The target was a response regulator from the Rhizobium/Agrobacterium group, possibly a single domain of the protein. Its binding site comprised hydrophobic and acidic residues on helices and adjoining loops.

Target sequence: MEKLRILLAEDEPLISIFFAELLVEMGYEVCAIEVTEDAAVEAATRLKPDLLIVDRHLKQGSGIVAVARILKEGPVSYIFMTGDRLVREEVPANAIILQKPFLDADVDQAIHAAMQAAGRPF

Starting nanobody (VHH) sequence: EVQLVESGGGLVQPGGSLRLSCAASDYILSDYGVGWYRQAPGKGREFVAAIDPDGSTYYADSVKGRFTISRDNSKNTVYLQMNSLRAEDTAVYYCAAVPKNVWRVSYWGQGTQVTVSS

Predicted starting complex, target first:
Amino acid sequence: MEKLRILLAEDEPLISIFFAELLVEMGYEVCAIEVTEDAAVEAATRLKPDLLIVDRHLKQGSGIVAVARILKEGPVSYIFMTGDRLVREEVPANAIILQKPFLDADVDQAIHAAMQAAGRPF
Amino acid sequence: EVQLVESGGGLVQPGGSLRLSCAASDYILSDYGVGWYRQAPGKGREFVAAIDPDGSTYYADSVKGRFTISRDNSKNTVYLQMNSLRAEDTAVYYCAAVPKNVWRVSYWGQGTQVTVSS
Repeated sequence: MEKLRILLAEDEPLISIFFAELLVEMGYEVCAIEVTEDAAVEAATRLKPDLLIVDRHLKQGSGIVAVARILKEGPVSYIFMTGDRLVREEVPANAIILQKPFLDADVDQAIHAAMQAAGRPF
Repeated sequence: EVQLVESGGGLVQPGGSLRLSCAASDYILSDYGVGWYRQAPGKGREFVAAIDPDGSTYYADSVKGRFTISRDNSKNTVYLQMNSLRAEDTAVYYCAAVPKNVWRVSYWGQGTQVTVSS
């Protein structure tokens, strides 16, 4: 009965607060909310989350770079969020992307897809 | 294009109280997540408080216990009750709104000044 542990990287507090609440309502645990590339990497190393949900742009740095840096230390499932027009060349070919706007159901589907692609239990 | 209108700012002594209001002219705020931010001179904008459509509330640690965010759907208004004001609460306060499913702050007010001074 372990909740999936999610690190959220999102630099807009109003968004991160509401998105974290949505994730908790869906039955997930938000173990960290970080606003910069460096802080996201540090928190992932320390907390070892099951899943990263990361905005493409962060206050100081890039969510894409943060995920790349975290992956150098070991495999982890991840999802990118973006409000910009989708540019698939900036992310791995099979990366899961939540393009804003999206529905609550899209979030749950993205989490399941990201966890199944990695073969990780949740 | 809808704008949020803040009101209720002013000059107040330390320990005093103010109530800020945030209203939308043409949109129903009950369907939006709404928050308050503040910005002191020479500093970055800081989150203060938020209320979601279901009425759940969230506060920055620096204001917890002193500020209360609330929503009156009959008046299409979100309030920030500020008690026990301190000099460090001096800032321009901005209302911000997030439409459901958009996951971006889509509306900002022009701000209202709060000054806490002897």

Residues were numbered sequentially along each chain, without an antibody scheme. All structures and binding effects were computed, and none was measured. Each trial modified the best design so far, termed the template, and only substitutions that improved on it were carried forward.

In the starting model, binder framework residues Y37 and F47 covered target E12, P13, L14 and I17, while CDR2 lay against target I17, F18 and E21. In CDR3, binder W103 packed against target F18, F19, L22, K100 and F102.

The first trial, V102S in CDR3, was predicted to make the binder superior to the starting design. Both valine and serine only grazed target K100 and P101, but neighboring binder W103 gained a hydrogen bond to the target F102 backbone. Serine may have let the loop settle more favorably, and the variant became the template.

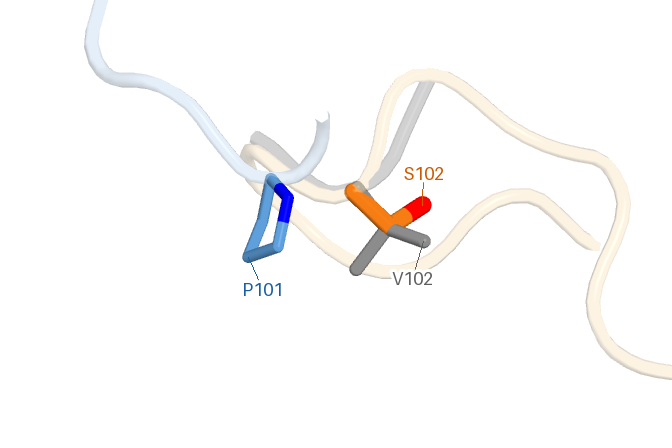
V102S is shown near target P101, with the old side chain in gray, the new in orange and target residues in blue. Only one of the repeated predictions is pictured each time, with dashes for its possible hydrogen bonds; the text follows the consensus of the predictions, so the two can differ.

In the variant with G33Y in CDR1 and D52V in CDR2, predicted recognition of the target was far poorer. Binder Y33 packed on target F18, which glycine had scarcely reached, but binder positions 50, 52 and 58 all lost their packing on that ring. Binder D54 also approached the like-charged target E21. The bulky tyrosine may have displaced CDR2, although its effect was not isolated.

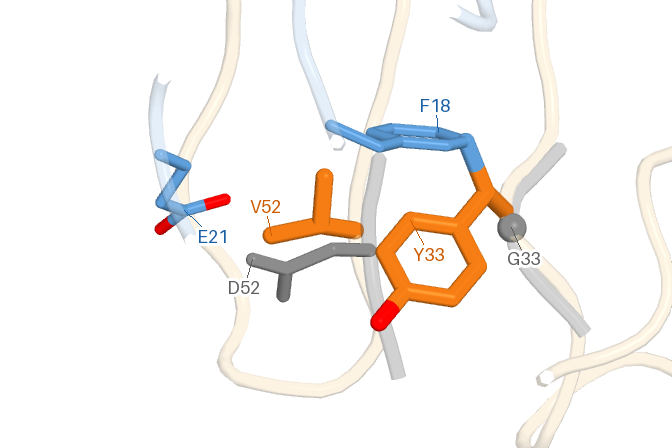
G33Y and D52V are shown with target F18 and E21.

If G33A, I51T, Y58Q and V105Q were made together, binding would probably be severely compromised. Binder A33 gained packing on target L14 and F18, and position 51 in CDR2 remained peripheral. However, binder Q58 lost target F18, and Q105 in CDR3 gave up valine's packing on target E12, L14 and I15. Hydrogen bonds from binder Y37 to target E12 and from binder N101 to target F102 also disappeared, suggesting a broadly shifted interface.

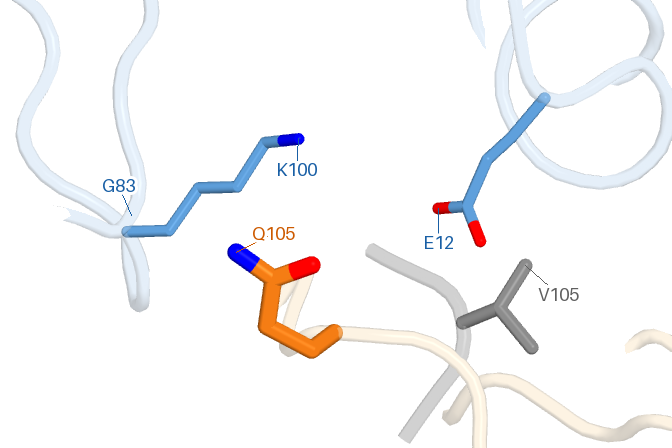
V105Q is shown with target E12, G83 and K100, with the old binder laid onto the new pose.

Carrying A50I, Y58V, N101Y and R104Y, the binder was predicted to be greatly impaired relative to the template. In the template, binder A50 and Y58 of CDR2 packed on target F18, N101 paired backbone to backbone with target F102, and R104 skimmed target I15. The variant could not be placed reliably, so its contacts offered no explanation.

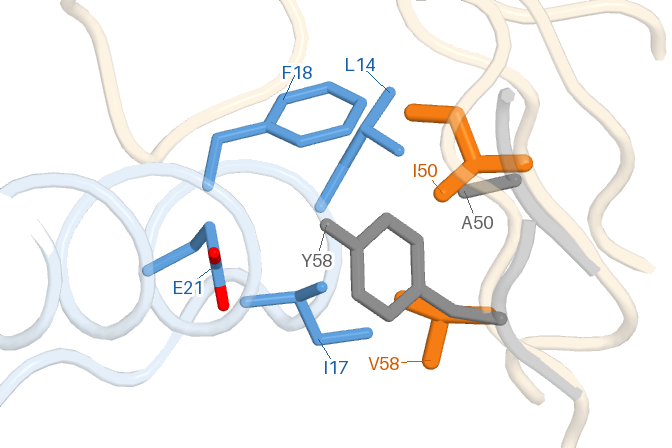
Y58V and A50I are shown on the template's pose with target L14, I17, F18 and E21.

For target binding, Y58L with N101G was expected to leave the binder far inferior to the template. No dependable binding arrangement emerged. The pair removed an aromatic ring from target I17 and F18 and a side chain from target L103, and glycine could also have loosened CDR3.

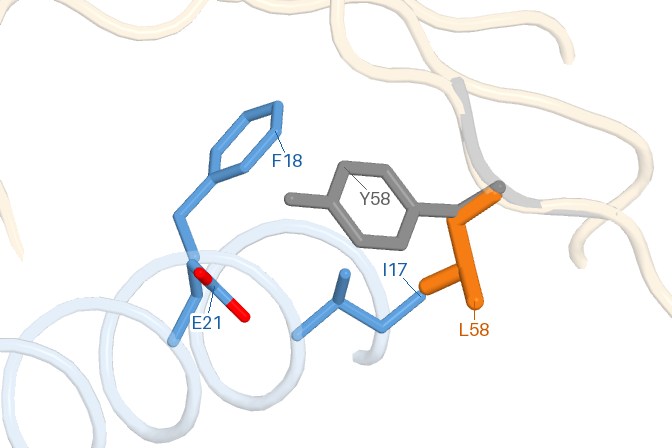
Y58L is shown on the template's pose with target I17, F18 and E21.

In the G33I, N101G, W103L and R104V variant, computed recognition was much weaker, and the binder's position was again uncertain. Binder G33 and R104 had made only marginal contact, whereas N101 and W103 had both packed and hydrogen-bonded. Leucine could hardly have covered the hydrophobic surface spanned by tryptophan, but the loss could not be assigned to one substitution.

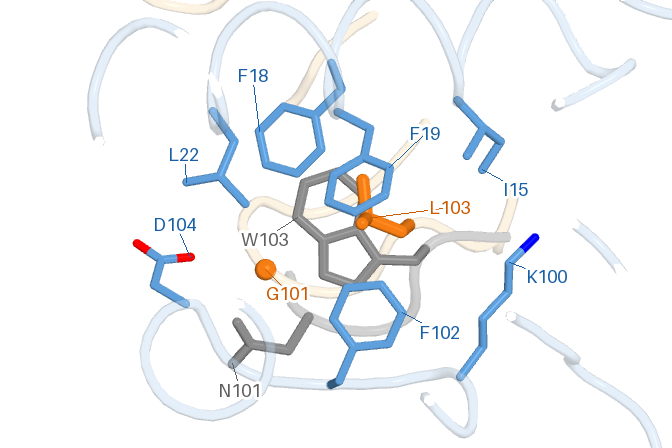
W103L and N101G are shown with target residues including F18, F19, L22, K100 and F102.

Introducing S30D and Y32D into CDR1 would probably improve binding, according to the model. Neither position contacted the target consistently, before or after. Elsewhere, binder D54 no longer lay near target E25, and binder V105 lost its packing on target I15. Relief of charge repulsion may have helped, but the contacts gave no direct explanation. Both aspartates entered the template.

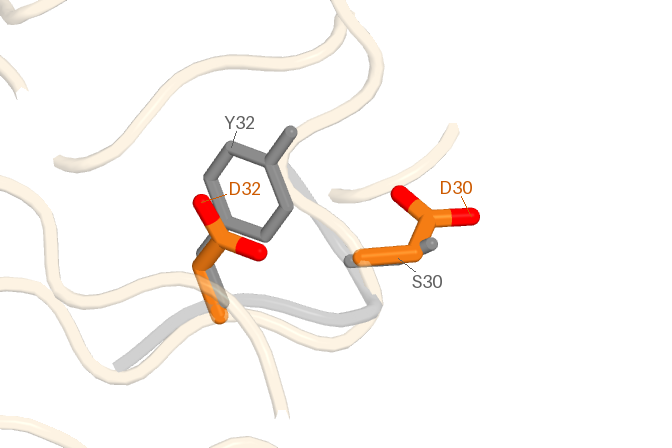
S30D and Y32D are shown, with no target residue close enough to be drawn.

With Y58Q alone, the binder was impaired in predicted binding. Glutamine kept tyrosine's packing on target I17 but lost target F18, and binder D54 returned to the vicinity of target E25. Reduced coverage of F18, with nothing to replace it, plausibly contributed.

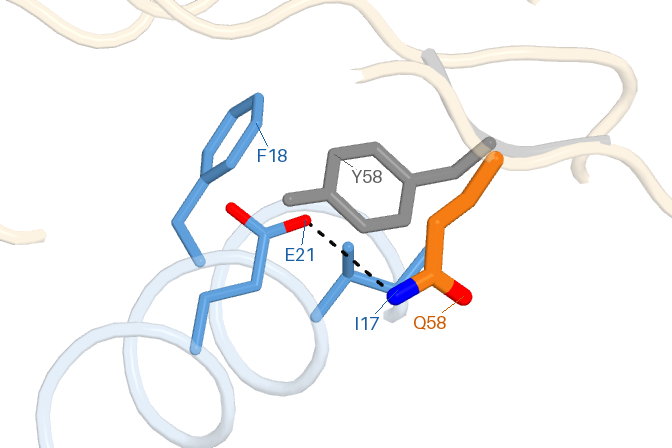
Y58Q is shown with target I17, F18 and E21.

The substitution S102L was predicted to make the binder inferior to the template. Leucine packed on target P101, which serine had only brushed, but binder W103 lost its hydrogen bond to the target F102 backbone. The added hydrophobic contact apparently did not offset the change in the loop.

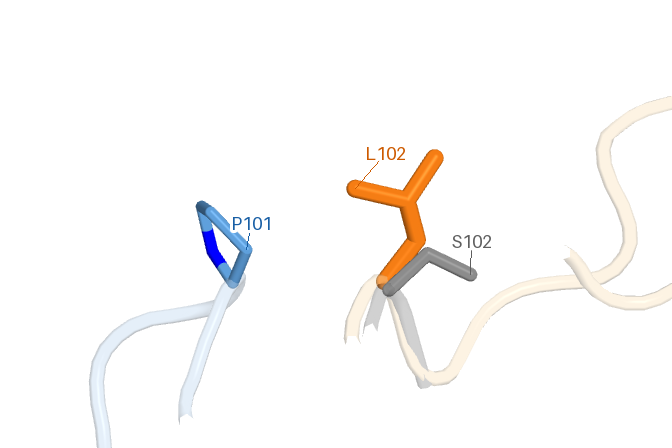
S102L is shown with target P101.

In the S102G variant, modelled recognition was far poorer. Glycine stayed in marginal contact with target K100 and P101, and binder W103 kept its bonds, so the contacts did not explain the decline. Greater loop flexibility was one possible cause.

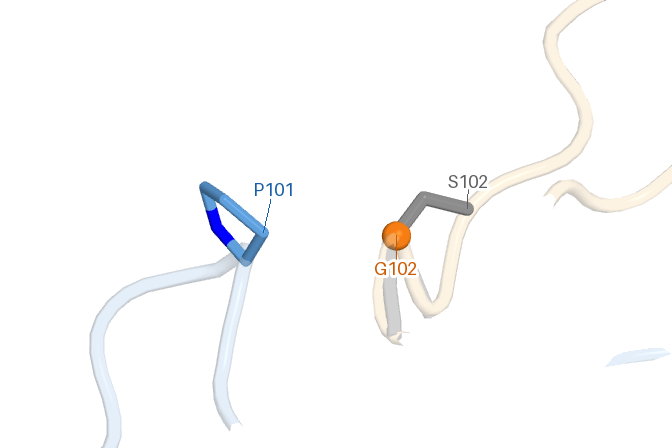
S102G is shown with target P101.

Combining Y58L and S102E was expected to compromise binding heavily. Binder L58 retained target I17 but lost F18, while E102 remained at the fringe of target K100 and P101. The framework also loosened: binder Y37 lost target P13 and its hydrogen bond to the target L14 backbone, and binder F47 lost target I17.

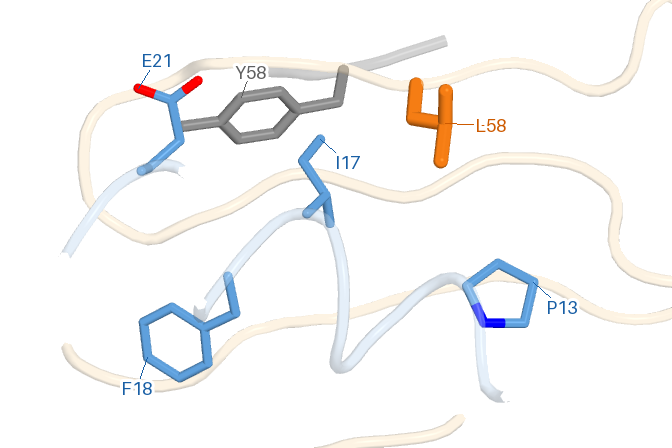
Y58L is shown with target P13, I17, F18 and E21.

Bearing D31V in CDR1 and V105I in CDR3, the binder was greatly impaired in computed binding. Position 31 made no persistent contact, and isoleucine packed on target E12 and L14 as valine had. Binder Y37 lost target P13, and binder D54 again neared target E25. These modest changes did not clearly account for so large a drop.

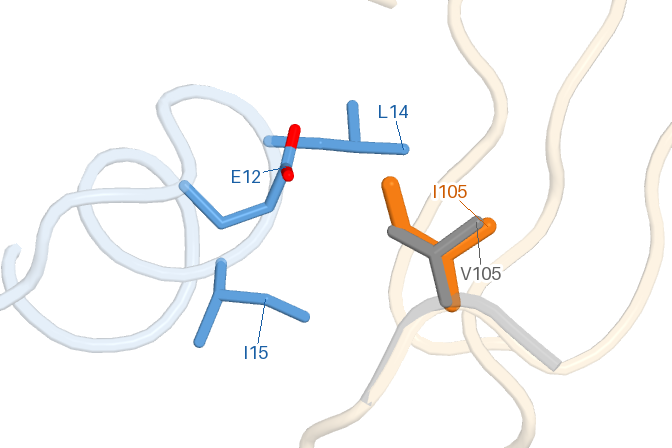
V105I is shown with target E12, L14 and I15.

As a single substitution, N101L was predicted to make the binder inferior to the template. Leucine preserved the backbone pairing with target F102 and the packing on target L103, and added packing on F102. As with S102L, however, binder W103 lost its hydrogen bond to the F102 backbone, suggesting that asparagine better supported the loop's geometry.

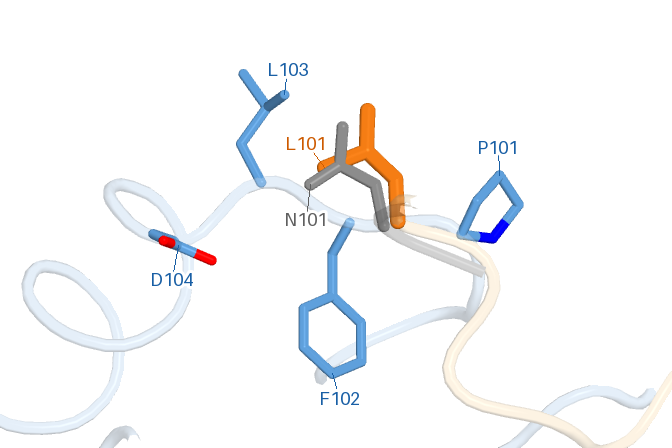
N101L is shown with target P101, F102, L103 and D104.

In the G33S, G35V, N101P and V105R variant, expected recognition was much poorer, and no reliable complex was obtained. The two CDR1 glycines had lain close to target F18 and L14, perhaps leaving little room. Proline lacks the amide hydrogen that can serve in backbone pairing with target F102, and arginine put a long, charged side chain where valine had packed on target E12 and L14. Any of these changes could have contributed.

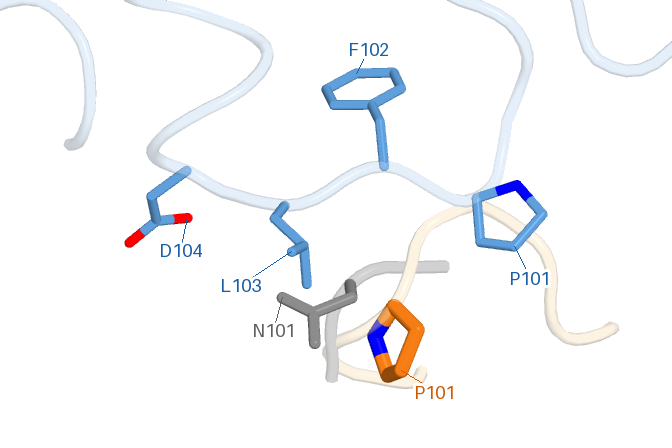
N101P is shown on the template's pose with target P101, F102, L103 and D104.

If G35S and N101K were introduced, binding would probably be badly compromised. Binder G35 had lightly touched target L14, and binder N101 had engaged target F102 and L103. The variant's placement was too uncertain to show new contacts, leaving the two effects unresolved.

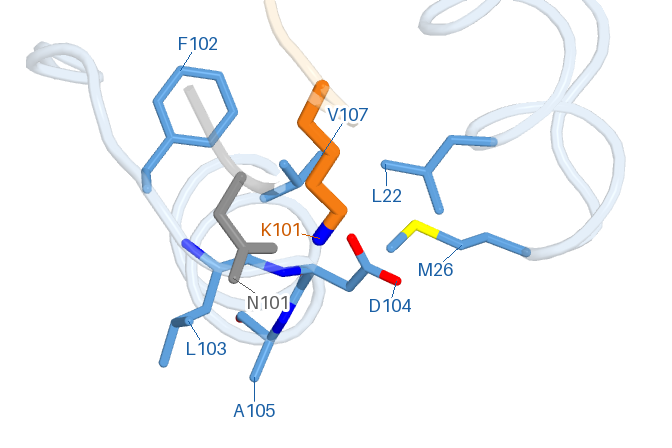
N101K is shown on the template's pose with target residues including L22, F102, L103 and D104.

Carrying D52L, D54S, Y58H and S102I, the binder was improved in predicted binding. Binder L52 packed on target I17, F18 and E21, where aspartate had reached only F18. Binder S54, at a previously uninvolved position, hydrogen-bonded to target E21, as did binder S56. Removing two negative charges plausibly suited this hydrophobic patch with its acidic rim. Binder H58 kept target I17, and although it and A50 lost target F18, binder P53 and K100 now packed on that ring. Binder I102 remained peripheral, and binder W103 lost its hydrogen bond to target F102, which was therefore dispensable here. All four substitutions were retained, with their individual contributions unknown.

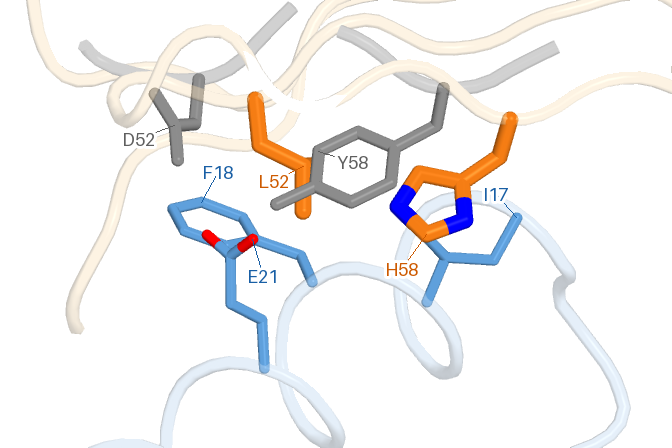
D52L and Y58H are shown with target I17, F18 and E21.

This variant was the best overall and was predicted to bind far better than the starting design, with a confidently modelled interface. Its net substitutions were S30D, Y32D, D52L, D54S, Y58H and V102I.

Final sequence: EVQLVESGGGLVQPGGSLRLSCAASDYILDDDGVGWYRQAPGKGREFVAAILPSGSTHYADSVKGRFTISRDNSKNTVYLQMNSLRAEDTAVYYCAAVPKNIWRVSYWGQGTQVTVSS

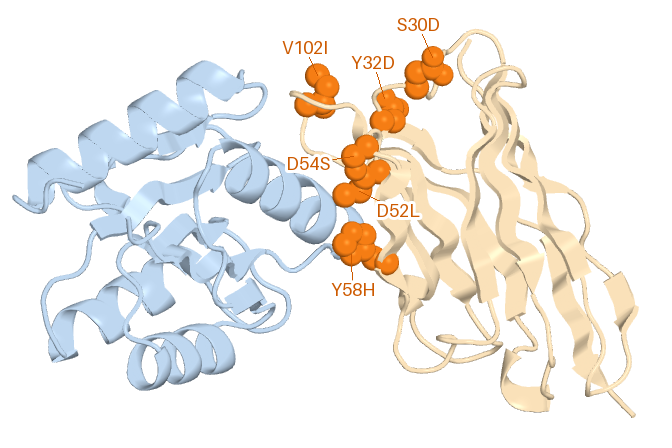
The final complex is shown with the target in pale blue, the binder in pale orange and side chains differing from the start as orange spheres.

Overall, the predictions favored hydrophobic coverage of target L14, I17 and F18, supplied by binder Y37, F47, L52, P53 and V98, with Y37 also hydrogen-bonding to target E12. Near target E21, the best design used neutral hydrogen-bonding side chains, binder S54 and S56, and lacked the original CDR2 aspartates. In CDR3, the favored arrangement kept the large aromatic W103 against target F18, F19 and L22, N101 paired with target F102, a compact valine at 105, and binder K100 in a salt bridge with target D104.

The predictions disfavored glycine at binder position 102 and removal of Y58 without other cover for target F18. Every variant altering binder G33, G35, N101, W103 or V105 also fared worse, although among these positions only N101 was tested alone.